# A tryptophan, two helices and a strand: reading a nanobody interface

Start with a tryptophan. It sits in a loop of our target, a Dabb family protein from Cytophagales, with greasy helix residues on one side of the site and a strand rich in charge on the other. A nanobody that settles here has to deal with all three surfaces.

Target sequence: MKSRRKFLNRLILALPLSYLPFVGTAQLKAKSRMIHQVFFWLNDDTSFEEFKAATKKLGSIGSVKEFKMGTPAPTEARDVVDSSYDLALNMVFDSLEDQNAYQVDPIHLKFIEQHADKWKEVKVYDFVLE

Starting nanobody: QVQLVETGGGLVQAGGSLRLSCATSGFNFDDYILGWYRQAPGKERELVASIIRGVRTKYADSVKGRFTISRDNAKNTISLEMNSLKPDDTAVYYCNIRSLARRDDTNWGQGTQVTVSS

Residue numbers simply count along each chain as shown, so the nanobody's do not follow an antibody numbering scheme. And a caution: every structure and every binding effect described here was computed, and none was measured.

The tryptophan is W119 of the target. In the starting design, the binder's third loop, CDR3, ran past it. The backbone of L100 hydrogen-bonded to W119, while the L100 side chain touched I112 on a target helix. A101 paired backbone to backbone with V122, R102 formed a salt bridge with E121, and R103 lay against N43 and K120. The second loop, CDR2, covered the helices: I52 on I112 and E113, R53 on Q103, L109 and I112, V55 on L109, and R56 on L109, K110 and E113. This was our first template, the design that each candidate had to beat.

## CDR3 along the V122 strand

The first candidate carried a single mutation in CDR3, A101→T. It scored far below the template, which therefore stayed in place. In the template, A101 met the target through its backbone, hydrogen-bonded to the backbone of V122. With threonine, the model gave no placement we could trust, so the new contacts cannot be read. One plausible reason is size: threonine is bulkier than alanine, at a spot where the chains run close together.

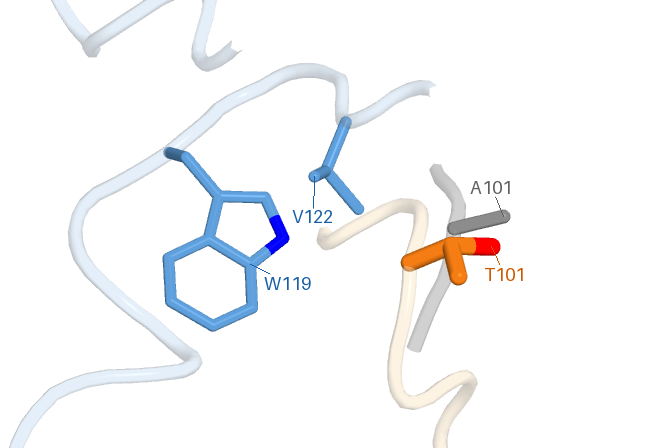
A101→T, with the old side chain in gray, the new one in orange, and the target's W119 and V122 in blue. Here and below, any dashes link polar atoms that lie close in one sampled model; the text goes by what most predictions agree on, which may be fewer bonds.

The same position then took a nonpolar residue, A101→V. Predicted binding was again greatly reduced, and the template did not change. The pose was not reliable here either, so we cannot say what became of the pairing with V122. Valine has no hydroxyl group, yet it fared badly too, which fits the idea that added bulk, more than polarity, was the difficulty.

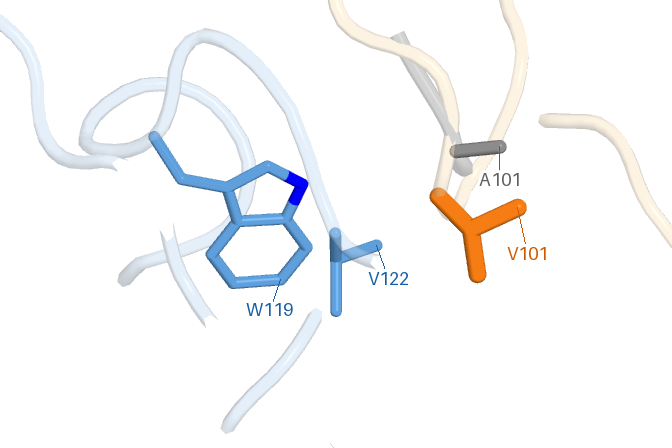
A101→V, laid onto the pose of the earlier design, with the target's W119 and V122.

## CDR3 beside N43 and K120

Next came two mutations together, V55→L in CDR2 and R103→Y in CDR3. The pair was inferior by the score, and the template was kept. Before the change, V55 rested on L109, while R103 lay against N43 and K120 and also paired with K120 through its backbone. Neither new residue was placed with confidence. Since both changed at once, the loss cannot be pinned on either.

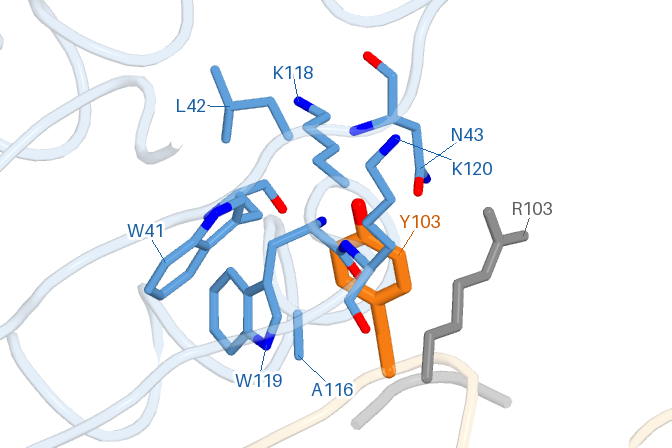
R103→Y, laid onto the pose of the earlier design, with the target's W41, L42, N43, A116, K118, W119 and K120.

R103→H then changed that CDR3 position alone. It was predicted to be strongly deleterious, and the arginine stayed. The contacts at stake were the same ones, to N43 and K120, and once more the model offered no dependable view of the replacement. Histidine is shorter than arginine, so it may cover less of this surface; that is an inference, not something the pose shows.

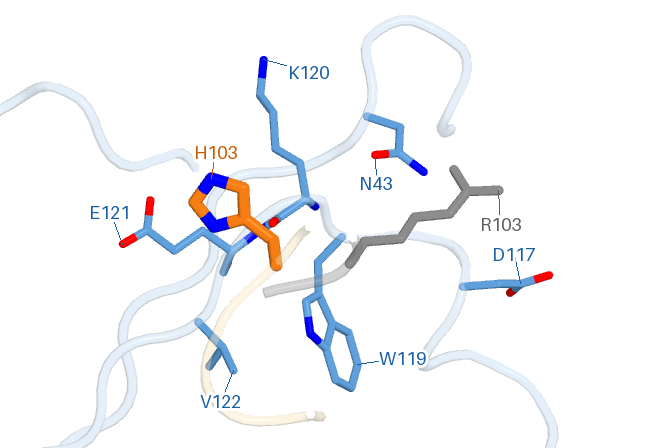
R103→H, laid onto the pose of the earlier design, with the target's N43, D117, W119, K120, E121 and V122.

## CDR2 over V104, L109 and I112

Now to the helices, and a swap of charge for an aromatic ring: R53→Y in CDR2. This candidate was superior by the score and became the new template. R53 had hydrogen-bonded to Q103 and touched L109 and I112. Y53 gave up that hydrogen bond and lay against V104 and L109, while I33 in CDR1 picked up a contact with I112. The likely reason is that an aromatic side chain suits these greasy residues better than a charged one.

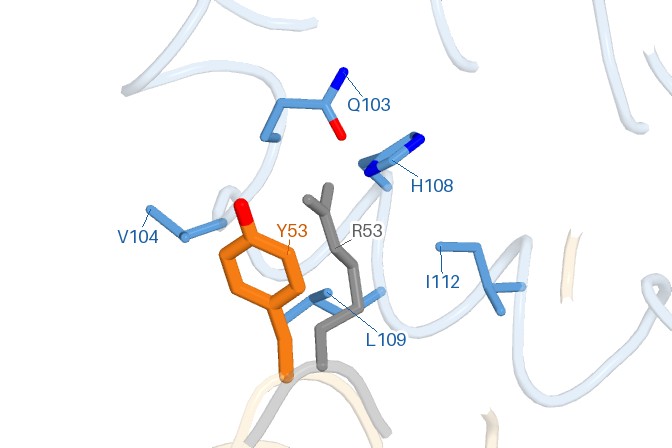
R53→Y, with the target's Q103, V104, H108, L109 and I112.

Two neighbors changed together in the following candidate, I52→Y + Y53→L. The combination scored far below the template, so I52 and Y53 both remained. Y52 still reached I112 and added L109, but lost its contact with E113. L53 made only faint contact with Q103, V104 and L109, and I33 came away from I112. R102 did gain a contact with E121. The weakened grip around position 53 may have contributed, but the pair does not tell us which mutation did the harm.

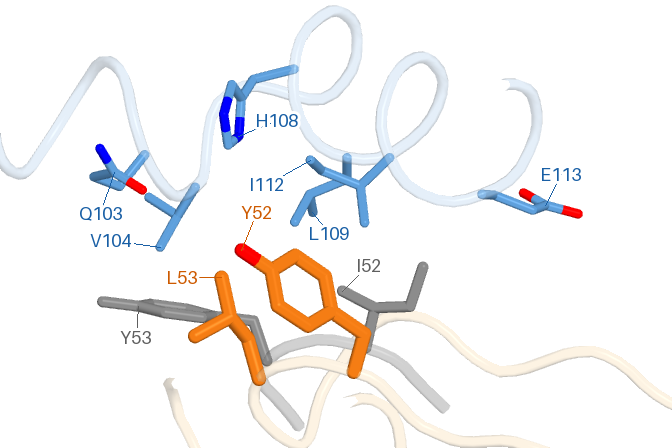
I52→Y + Y53→L, with the target's Q103, V104, H108, L109, I112 and E113.

## CDR3 between W119 and I112

Back to the tryptophan, and a subtle mutation, L100→I, which only rearranges the same atoms. It was predicted to be beneficial, and isoleucine was carried forward. In the template of that moment, L100 kept its backbone hydrogen bond to W119, but its side chain no longer made a notable contact with I112. I100 kept the bond and did rest against I112. Polarity and size hardly differ between the two, so the shape of the side chain is the probable cause.

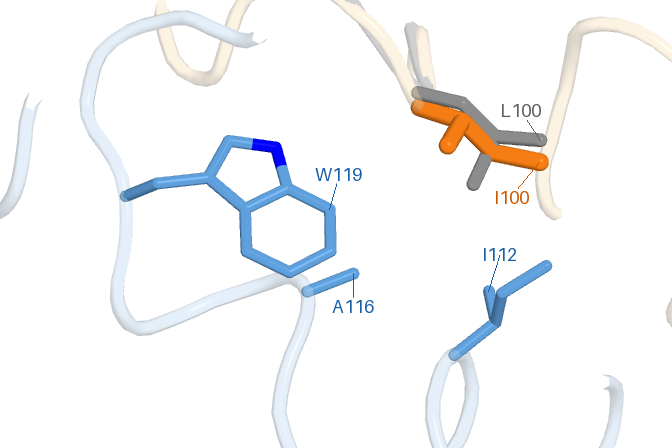
L100→I, with the target's I112, A116 and W119.

## CDR2 facing E113

K58, in CDR2, leaned on E113 of the target. The candidate K58→Y was predicted to be highly damaging, and lysine was retained. The tyrosine could not be placed with confidence. Charge offers a simple explanation: lysine is positive and E113 negative, and a neutral tyrosine gives up that attraction.

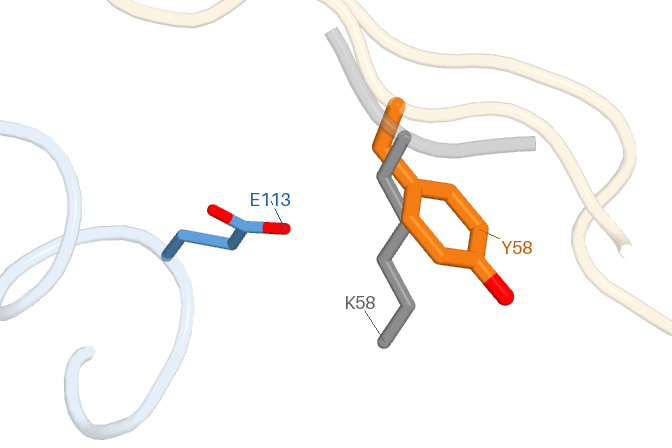
K58→Y, with the target's E113.

## CDR3 against I112 once more

I100→G stripped the side chain from the CDR3 residue beside W119. Predicted binding was sharply reduced, and I100 stayed in the template. It had been touching I112 as well as bonding to W119 through its backbone. No trustworthy pose came with the glycine, but glycine has no side chain to offer I112, and that alone could be costly.

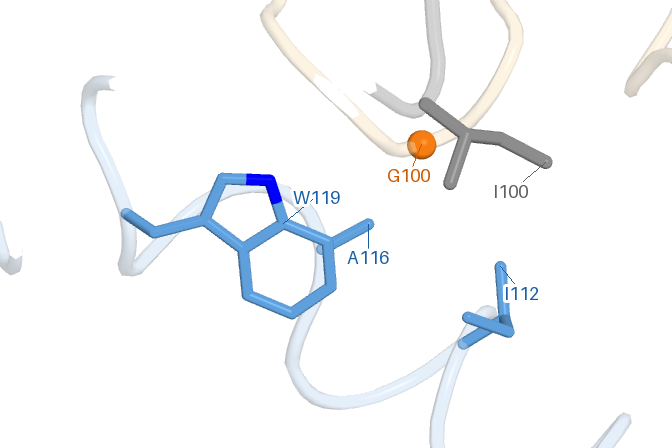
I100→G, with the target's I112, A116 and W119.

## CDR2 across L109, K110 and E113

Position 56 in CDR2 lay across three target residues. R56 touched L109, K110 and E113, and formed a salt bridge with E113. The mutation R56→N left the candidate far inferior by the score, and the template held. N56 kept only L109. K58 did form a salt bridge with E113, but Y53 lost Q103 and V104, and V55 lost L109. A short, polar side chain probably covers too little here, and the salt bridge from K58 did not make up for it.

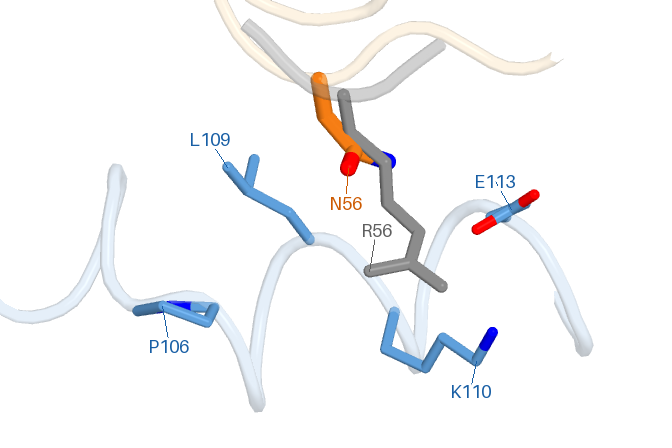
R56→N, with the target's P106, L109, K110 and E113.

R56→K preserved the positive charge. Even so, it scored below the template, though not by the wide margin seen with asparagine, and R56 remained. K56 still touched L109 and K110 and still made the salt bridge with E113; only the broader packing against E113 was missing. That is a modest difference, and the contacts explain the result only in part.

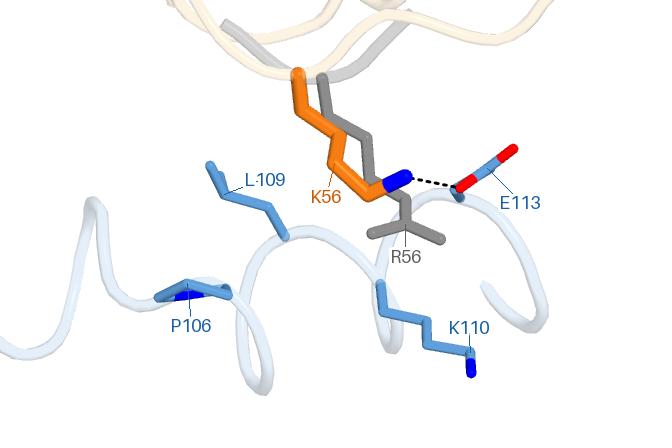
R56→K, with the target's P106, L109, K110 and E113.

R56→Y dropped the charge and brought in a ring. It was predicted to be advantageous, and Y56 entered the template. The tyrosine covered L109, K110 and E113, just as the arginine had. Its salt bridge was gone, but K58 now made one with E113, while V55 lost its contact with L109. Perhaps a large, uncharged side chain suits this surface as long as K58 answers the charge on E113.

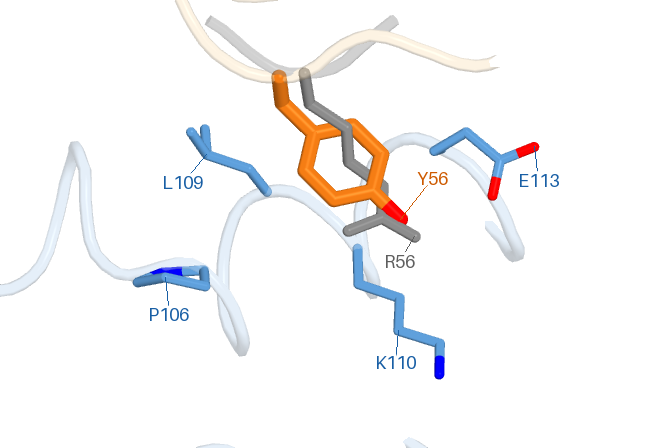
R56→Y, with the target's P106, L109, K110 and E113.

From that tyrosine came Y56→Q. The candidate scored far below, and Y56 was kept. Q56 held on to L109 and hydrogen-bonded to E113, but its contact with K110 disappeared, as did the salt bridge from K58. One new hydrogen bond seems a poor trade for lost coverage and a lost charge pair.

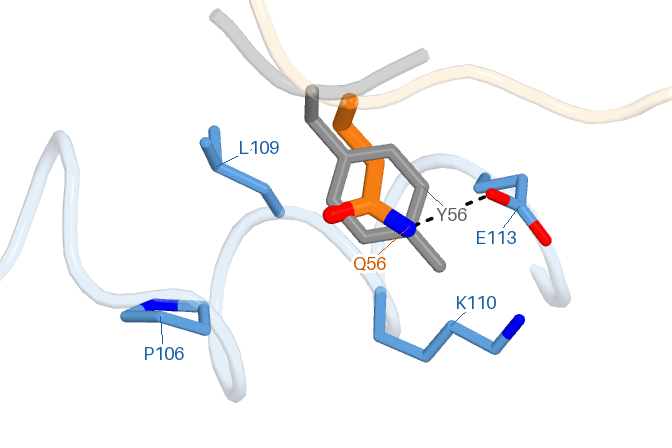
Y56→Q, with the target's P106, L109, K110 and E113.

Then two CDR2 mutations came together, V55→I + Y56→L. By the score the pair was superior, and both were carried forward. V55 had made only slight contact with L109, whereas I55 rested against V104 and L109. L56 covered the same three residues as Y56. Added greasy contact at 55 is a reasonable explanation, but the two mutations were never separated, so they share the credit.

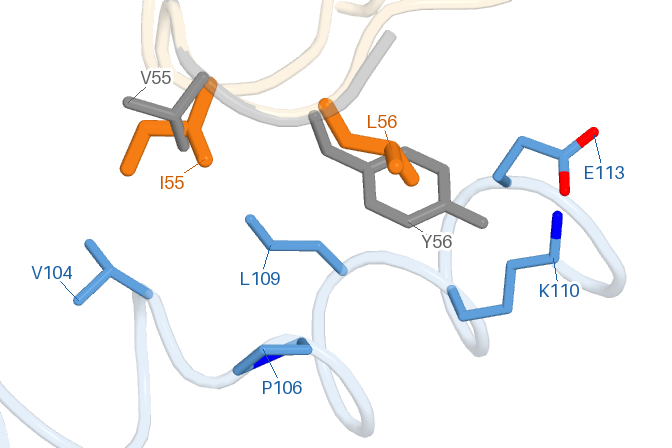
V55→I + Y56→L, with the target's V104, P106, L109, K110 and E113.

## CDR3 reaching toward Q103

I100→R put a long, charged side chain beside W119. Predicted binding was severely reduced, and isoleucine stayed. The contacts alone would not have warned us: R100 kept I112 and the backbone bond to W119, and even added a hydrogen bond to Q103. The cost may lie in placing a charge where a greasy side chain had been.

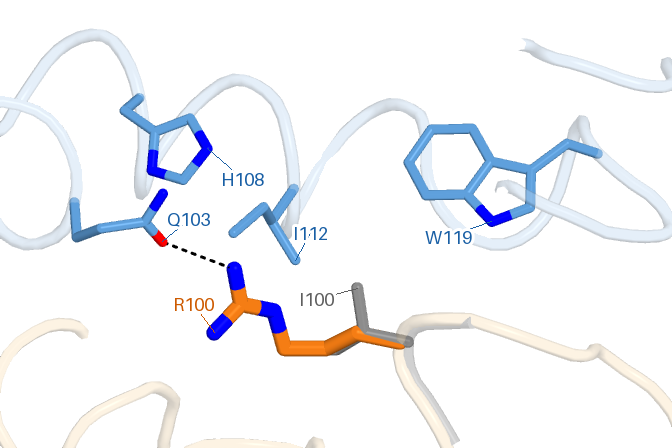
I100→R, with the target's Q103, H108, I112 and W119.

## The finished interface

The best design overall was therefore the template that came out of V55→I + Y56→L. It differed from the starting nanobody by R53→Y, V55→I, R56→L and L100→I, and it scored far above it.

Final nanobody: QVQLVETGGGLVQAGGSLRLSCATSGFNFDDYILGWYRQAPGKERELVASIIYGILTKYADSVKGRFTISRDNAKNTISLEMNSLKPDDTAVYYCNIRSIARRDDTNWGQGTQVTVSS

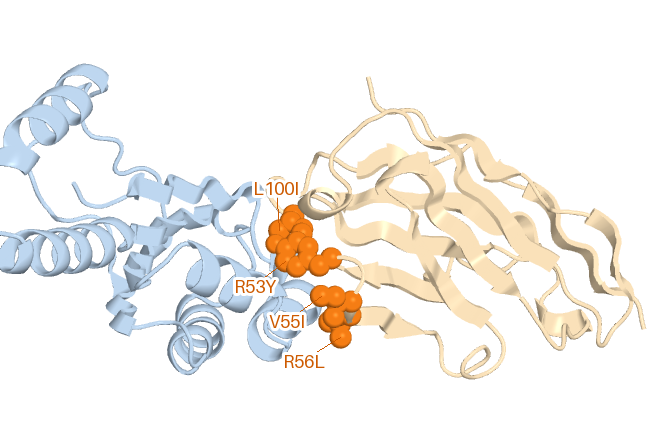
The whole final complex, with the target in pale blue, the binder in pale orange, and the side chains that differ from the start as orange spheres.

## What this target wants from a binder

The predictions favor a greasy CDR2 over the helices. Position 53 did better with tyrosine than with arginine, against V104 and L109. Position 56 favored a large, uncharged side chain over L109, K110 and E113: tyrosine beat arginine, and leucine then did well alongside V55→I, while asparagine, glutamine and lysine all fell short. At 58, lysine was favored over tyrosine, facing the negative E113.

In CDR3, position 100 favored isoleucine against I112; leucine scored lower, and glycine and arginine far lower. Position 101 favored small alanine beside V122, and position 103 favored arginine over histidine near N43 and K120.

Some doubts remain. Tyrosine at 52, leucine at 53, either replacement at 55 and tyrosine at 103 were only seen in pairs, so none has been judged alone. What the predictions advise against is bulk at 101, short polar side chains at 56, and the loss of the greasy side chain at 100, even when a new hydrogen bond comes in exchange.